Student: The target is a DUF4279 domain-containing protein from Stenotrophomonas: MACIRTYVTLRIFSESVDVGMIGELFCLAPTSIRVRNALSSKRFEREGSLWKYSSKDQLESIDPQDHIDWLLSRLSGSEKKFDHLRDAGCVADVFCFLETGEQGGFTMTSLQMGTLCSLGLDLTWDIYRAEVQA

The starting binder is a nanobody: EVQLVESGGGLVQPGGSLTLSCAASGFTVSSYQTAWYRQAPGKKRELVAGINSRGSTYYMDSVKGRFTISRDNAKNSVYLQMNSLRAEDTAVYYCARIELDGPRGELRTHWGQGTLVTVSS

The predicted pose of the binder on its target:
Amino acid sequence: MACIRTYVTLRIFSESVDVGMIGELFCLAPTSIRVRNALSSKRFEREGSLWKYSSKDQLESIDPQDHIDWLLSRLSGSEKKFDHLRDAGCVADVFCFLETGEQGGFTMTSLQMGTLCSLGLDLTWDIYRAEVQA
Amino acid sequence: EVQLVESGGGLVQPGGSLTLSCAASGFTVSSYQTAWYRQAPGKKRELVAGINSRGSTYYMDSVKGRFTISRDNAKNSVYLQMNSLRAEDTAVYYCARIELDGPRGELRTHWGQGTLVTVSS
Repeated sequence: MACIRTYVTLRIFSESVDVGMIGELFCLAPTSIRVRNALSSKRFEREGSLWKYSSKDQLESIDPQDHIDWLLSRLSGSEKKFDHLRDAGCVADVFCFLETGEQGGFTMTSLQMGTLCSLGLDLTWDIYRAEVQA
Repeated sequence: EVQLVESGGGLVQPGGSLTLSCAASGFTVSSYQTAWYRQAPGKKRELVAGINSRGSTYYMDSVKGRFTISRDNAKNSVYLQMNSLRAEDTAVYYCARIELDGPRGELRTHWGQGTLVTVSS
């Protein structure tokens, strides 16, 4: 396996829902939040808050499957919670960071894909090749 | 290239109905979340309704029960059926493809040009 660093992050973006309510809904403390910038004057940026729950620094594995399983085990049974958030206009996905030294891959199981589907969560992959330093 | 072209706007009386269309090209509409936004004069652009890649729909409270979003995959198009229109629905309506950007988690949106809906007696 050429993977040298990986983690996954549940992301919930909201233009209308308070980020504190999201944590209460899932009974999960967020690993980070970005609060809506109500004072922004930029015409083309959208005001919104971001609630994140990440395996980064929570799990020592370099196997992407372990990080996906870590997250999904904590989201089991949350289908209706995600439905409520989407009914309020929230956007949710799972951000998957992967850094590799060489060409490599991994398998997502059909169970993992089925669970993501039932939760209505897309995976967003952000894949980097490790920099070579002199 | 990603393009979204709105149509179907016009002048309508209060209580009337309109159907807005959003024709997509450069991507498969069923693979992404698509939403309708609107911008009234002097106001910020606001979310109205959306449909995700699985076909699940959502609506803001101000339009729930009056508006219906739908998608026709064969025509690569999204529609907004607007019923029981009110003066406060007057706005330019925009169709948008929505995704979270990779590292920052901001909404990345691809906007259409907009179509004007005027509700006036």

Where do they meet?

Tutor: The nanobody's CDR3 loop lies against target strands bearing Arg11, Phe13, Arg34 and Val91, while CDR2 meets helical target residues Arg86 and Asp87. Numbering is sequential along each chain, not by antibody convention. All structures and changes in binding here are computed, not measured.

Student: Binder Tyr58 rests against target Arg86, Asp87 and Gly89, and binder Leu100 against target Arg11, Phe13, Val91 and Asp93. Does a design with tryptophan in place of Tyr58 and alanine in place of Leu100 gain or lose predicted affinity?

Tutor: It loses predicted affinity, and no reliable pose emerges. Alanine probably sacrifices hydrophobic packing, though either mutation could be responsible.

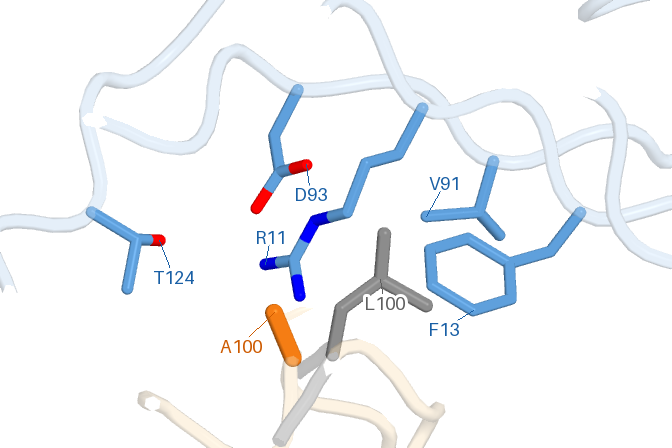
Alanine (orange) in place of Leu100 (gray), with target Arg11, Phe13, Val91 and Asp93 (blue). Here and below, any dashes link polar atoms that lie close in one sampled model; a bond that most other predictions lack is treated as absent in the text.

Student: Binder Gly102 makes a backbone hydrogen bond to target Arg11. Would lysine there, with glycine in place of Leu100, be preferred?

Tutor: No, the start is predicted to bind far better. The variant's placement is uncertain; losing leucine's packing or bringing positive charge near target Arg11 might each hurt.

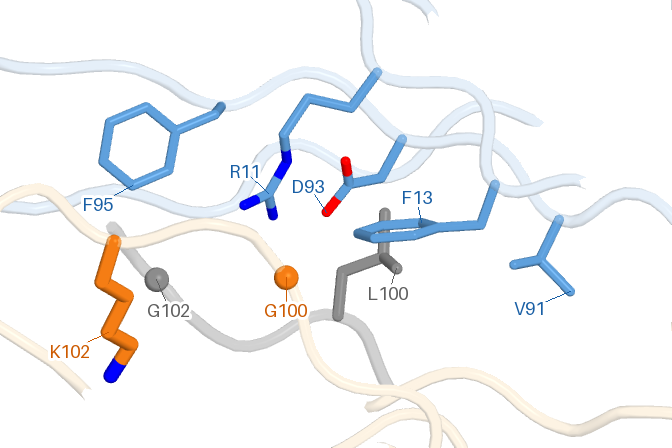
Glycine in place of Leu100 and lysine in place of Gly102, with target Arg11, Phe13 and Phe95.

Student: Binder Glu106 grazes target Arg34, and binder Leu107 contacts target Phe13, Arg46 and Val91. Is weaker binding predicted with alanine and isoleucine in their respective places?

Tutor: Yes, weaker binding is predicted. Without a dependable complex, the cause stays unresolved.

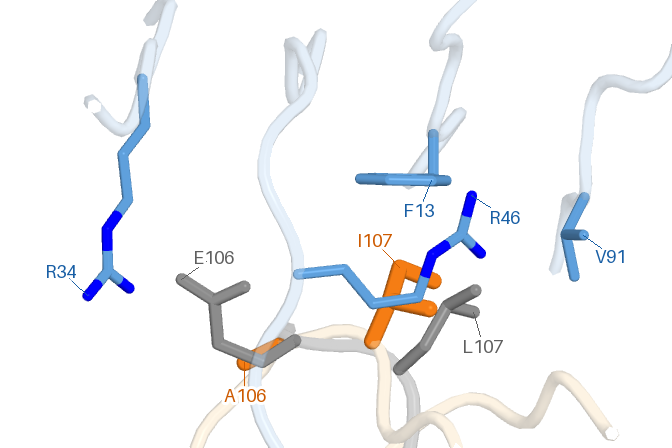
Alanine in place of Glu106 and isoleucine in place of Leu107, with target Phe13, Arg34 and Val91.

Student: Binder Arg54 hydrogen-bonds to target Cys117's backbone, near the similarly charged target Arg86. Binder Gly105 makes a backbone hydrogen bond to target Arg34. Might a design with tyrosine in place of Arg54 and isoleucine in place of Gly105 be expected to bind more poorly?

Tutor: Yes, poorer binding is expected. The modelled arrangement is too uncertain to say why.

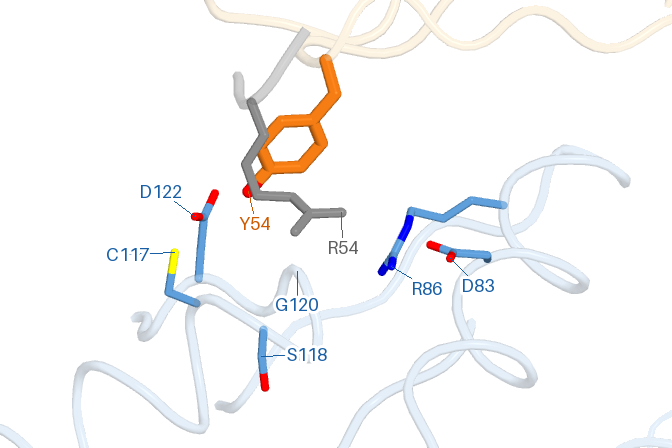
Tyrosine in place of Arg54, with target Asp83, Arg86 and Cys117.

Student: Does aspartate in place of Gly105, alone, raise or lower computed affinity?

Tutor: It raises predicted affinity, and this design becomes the baseline. Asp105 keeps the backbone bond, forms salt bridges with target Arg11 and Lys52, and lies against target Leu50. Its carboxylate plausibly suits this basic patch, although binder Arg104 loses its backbone bond to target Arg34.

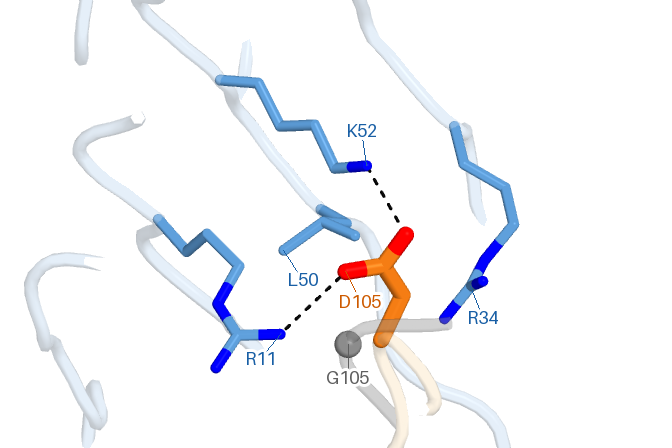
Aspartate in place of Gly105, with target Arg11, Arg34, Leu50 and Lys52.

Student: Binder Pro103 skims target Phe95 and Asp126, and binder Thr109 just reaches target Arg46. Would serine in place of Pro103 and lysine in place of Thr109 be preferred over the baseline?

Tutor: Yes, modelled binding is far better, and both are kept. Lys109 forms a salt bridge with target Glu15, which binder Leu107 now also contacts. Ser103 only brushes target Asp126, so charge pairing seems the likelier cause, though this design cannot separate them.

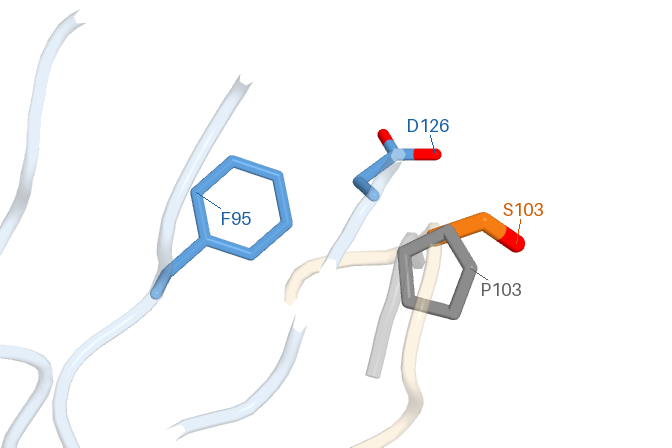
Serine in place of Pro103, with target Phe95 and Asp126.

Student: In CDR2, Asn52 lightly contacts target Arg86 and Asp87, and binder Ser56 hydrogen-bonds to that aspartate. Is weaker binding predicted with tryptophan in place of Asn52 and leucine in place of Ser56?

Tutor: No, comparable binding is predicted, so the baseline stays. Tryptophan hydrogen-bonds to target Arg86's backbone and meets target Cys90 and Val91. Leucine leans on that arginine but gives up serine's hydrogen bond, so gains and losses may cancel.

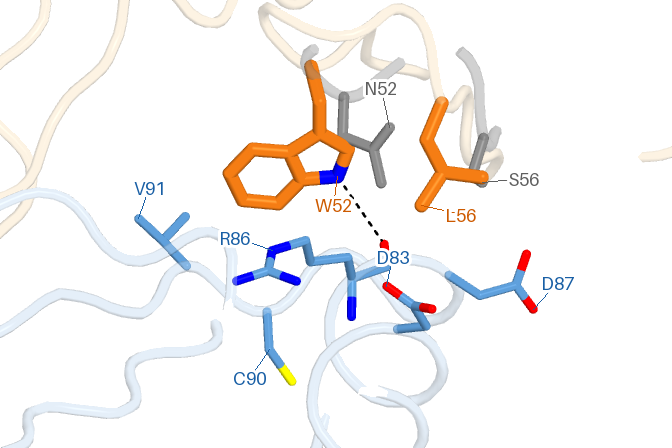
Tryptophan in place of Asn52 and leucine in place of Ser56, with target Arg86, Asp87, Cys90 and Val91.

Student: Binder Thr57 scarcely reaches target Asp87, and binder Glu99 has no consistent target partner. Might poorer binding be expected with isoleucine in place of Thr57 and glutamine in place of Glu99?

Tutor: No, better binding is expected, and both join the baseline. Neither gains a contact, although binder Arg54 now settles against target Arg86 and Gly120. The contacts offer no clear explanation.

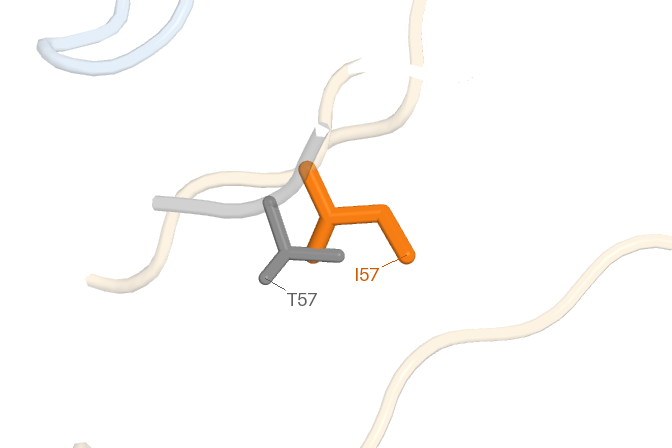
Isoleucine in place of Thr57, with no target residue near enough to draw.

Student: Gln33 in CDR1 grazes target Val91, and binder Glu106 now has a salt bridge with target Arg34. Does modelled affinity rise or fall with phenylalanine in place of Gln33 and glycine in place of Glu106?

Tutor: Predicted affinity falls. Phenylalanine presses against target Val91, but the salt bridge disappears. That loss, or a floppier loop, may outweigh the added packing.

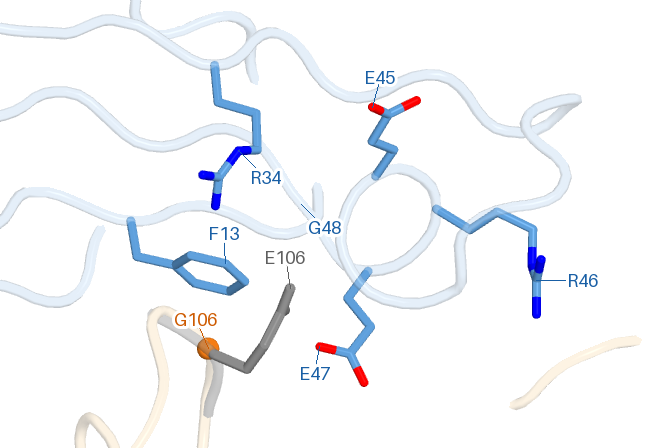
Glycine in place of Glu106, with target Phe13 and Arg34.

Student: Binder Lys109 now pairs with target Glu15 and Glu47. Would restoring threonine in its place be preferred?

Tutor: No, the baseline is computed to bind better. Threonine loses those salt bridges and merely brushes target Arg46. This isolates lysine's contribution and suggests the acidic patch rewards positive charge.

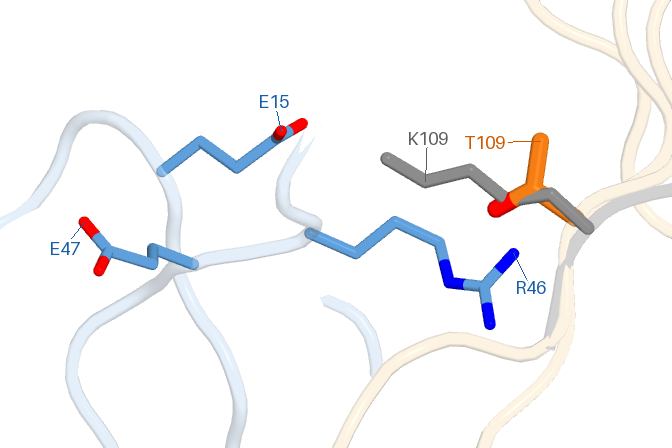
Threonine in place of Lys109, with target Glu15, Arg46 and Glu47.

Student: Binder Gly102 now skims target Phe95, Thr124, Trp125 and Asp126, while binder Asp105 bridges target Arg11 and Lys52. Is weaker binding predicted with aspartate in place of Gly102 and asparagine in place of Asp105?

Tutor: Yes, far weaker binding is predicted. Neutral asparagine hydrogen-bonds to target Arg11 but cannot form salt bridges, and the new aspartate may be repelled by target Asp126. Either could contribute.

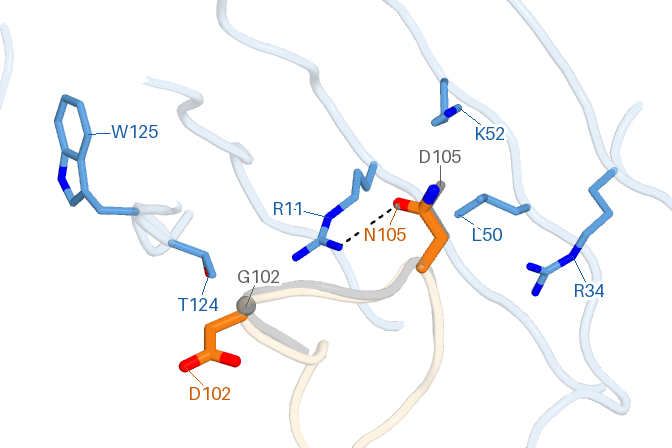
Aspartate in place of Gly102 and asparagine in place of Asp105, with target Arg11, Lys52 and Thr124.

Student: Binder Asp101 makes a backbone hydrogen bond to target Arg11. Might poorer binding be expected with tyrosine in its place?

Tutor: Yes, much poorer binding is expected. Binder positions 101 and 104 lose their backbone bonds to target Arg11, although binder Gly102 gains one. Aspartate may help hold the loop's shape around that arginine.

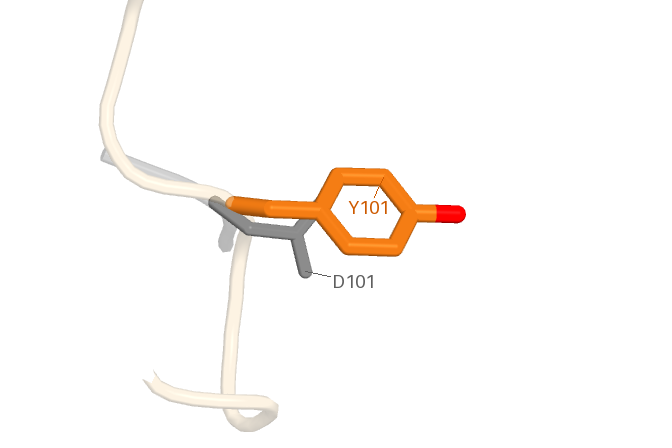
Tyrosine in place of Asp101, with no target residue near enough to draw.

Student: Binder Leu107 nestles against target Phe13, Glu15 and Val91. Does a design with arginine in its place gain or lose predicted affinity?

Tutor: It loses a great deal of predicted affinity, despite a salt bridge to target Glu15 and hydrogen bonds to target Glu47. Contact with target Val91 vanishes, as do some CDR2 contacts. New polar bonds apparently cannot replace leucine's hydrophobic fit.

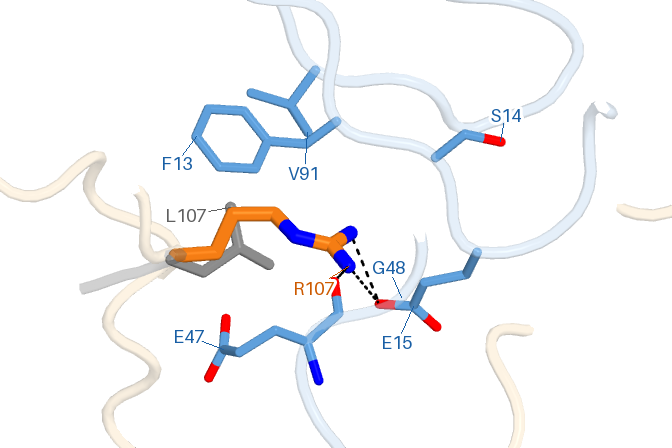
Arginine in place of Leu107, with target Phe13, Glu15, Glu47 and Val91.

Student: Would glycine back in place of Asp105, the partner of target Arg11 and Lys52, be preferred?

Tutor: No, the baseline is predicted to bind far better. The backbone bond to target Arg34 survives, but the salt bridges and contact with target Leu50 go, suggesting that the acidic side chain anchors the loop.

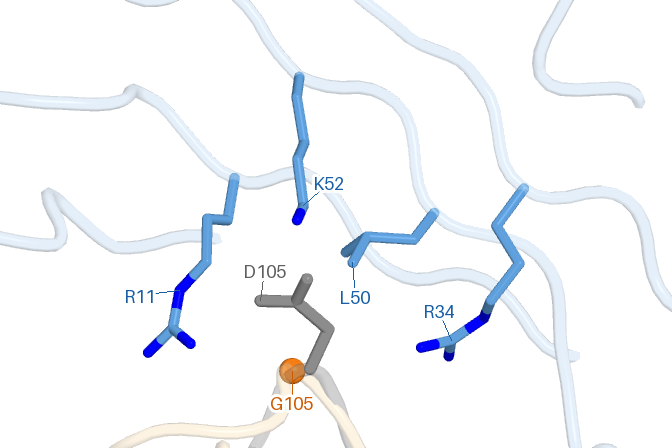
Glycine in place of Asp105, with target Arg11, Arg34, Leu50 and Lys52.

Student: Is weaker binding predicted with leucine in place of Gly102, which lightly contacts target Phe95 and Thr124 through Asp126?

Tutor: Yes, much weaker binding is predicted. Leucine meets target Asp126, and binder Arg104 loses its backbone bond to target Arg11. The loop may need glycine's smallness or flexibility, which also fits the designs carrying lysine or aspartate here.

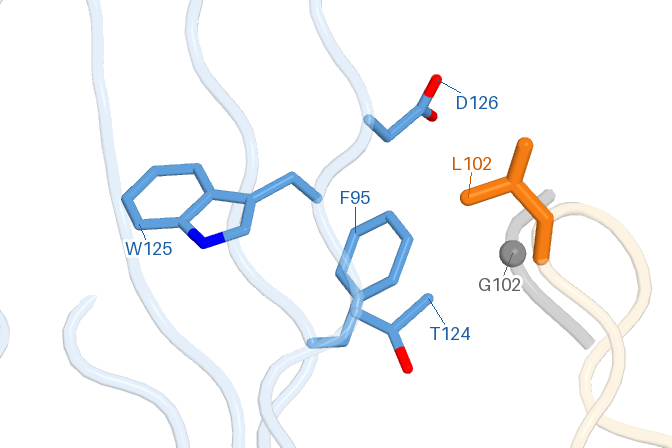
Leucine in place of Gly102, with target Phe95, Thr124, Trp125 and Asp126.

Student: Might poorer binding be expected with isoleucine alone in place of Leu107, which lies against target Phe13, Glu15 and Val91?

Tutor: Yes, poorer binding is expected. Isoleucine still reaches target Phe13 and Val91 but loses Glu15. Branching closer to the backbone probably fits less well, despite similar size and hydrophobicity.

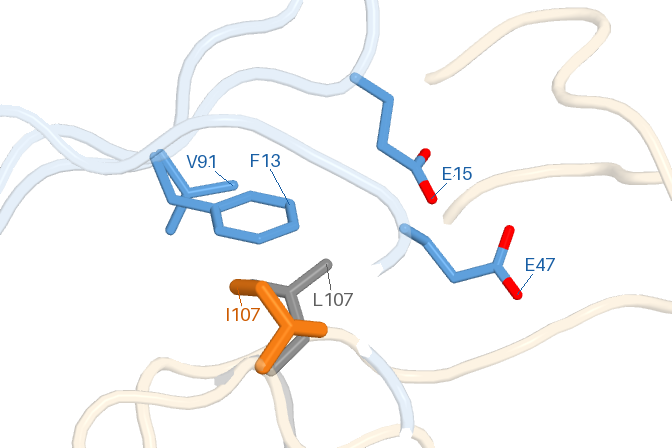
Isoleucine in place of Leu107, with target Phe13, Glu15 and Val91.

Student: Which design is best overall?

Tutor: The one carrying Ile57, Gln99, Ser103, Asp105 and Lys109. It has a confidently modelled interface and is predicted to bind far better than the start: EVQLVESGGGLVQPGGSLTLSCAASGFTVSSYQTAWYRQAPGKKRELVAGINSRGSIYYMDSVKGRFTISRDNAKNSVYLQMNSLRAEDTAVYYCARIQLDGSRDELRKHWGQGTLVTVSS

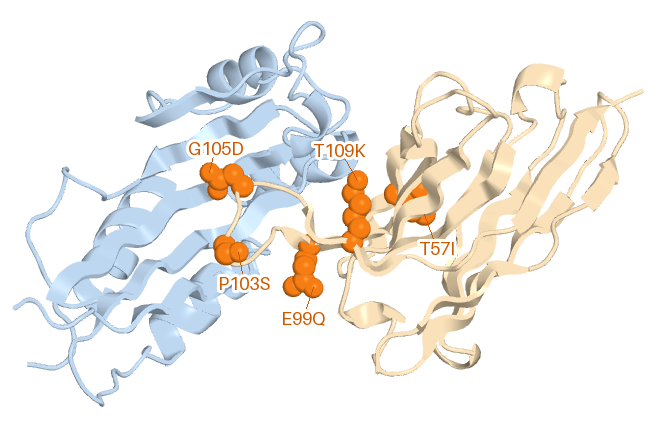
The final complex, with the target pale blue, the binder pale orange and the changed side chains as orange spheres.

Student: What does this target want from a binder?

Tutor: The predictions favor a CDR3 with hydrophobic packing flanked by complementary charges. Binder Leu100 and Leu107 cover target Phe13 and Val91. Around them, binder Asp105 pairs with target Arg11 and Lys52, binder Glu106 with target Arg34, and binder Lys109 with target Glu15 and Glu47. Support for Leu100 and Glu106 is less direct, since neither is mutated alone.

They also favor keeping binder Asp101 and Gly102, probably for loop shape. CDR2 adds contacts through Arg54, Ser56 and Tyr58 and tolerates some change. The predictions argue against bulk at binder positions 101 or 102, removing the paired charges, or trading Leu107 for arginine or even isoleucine.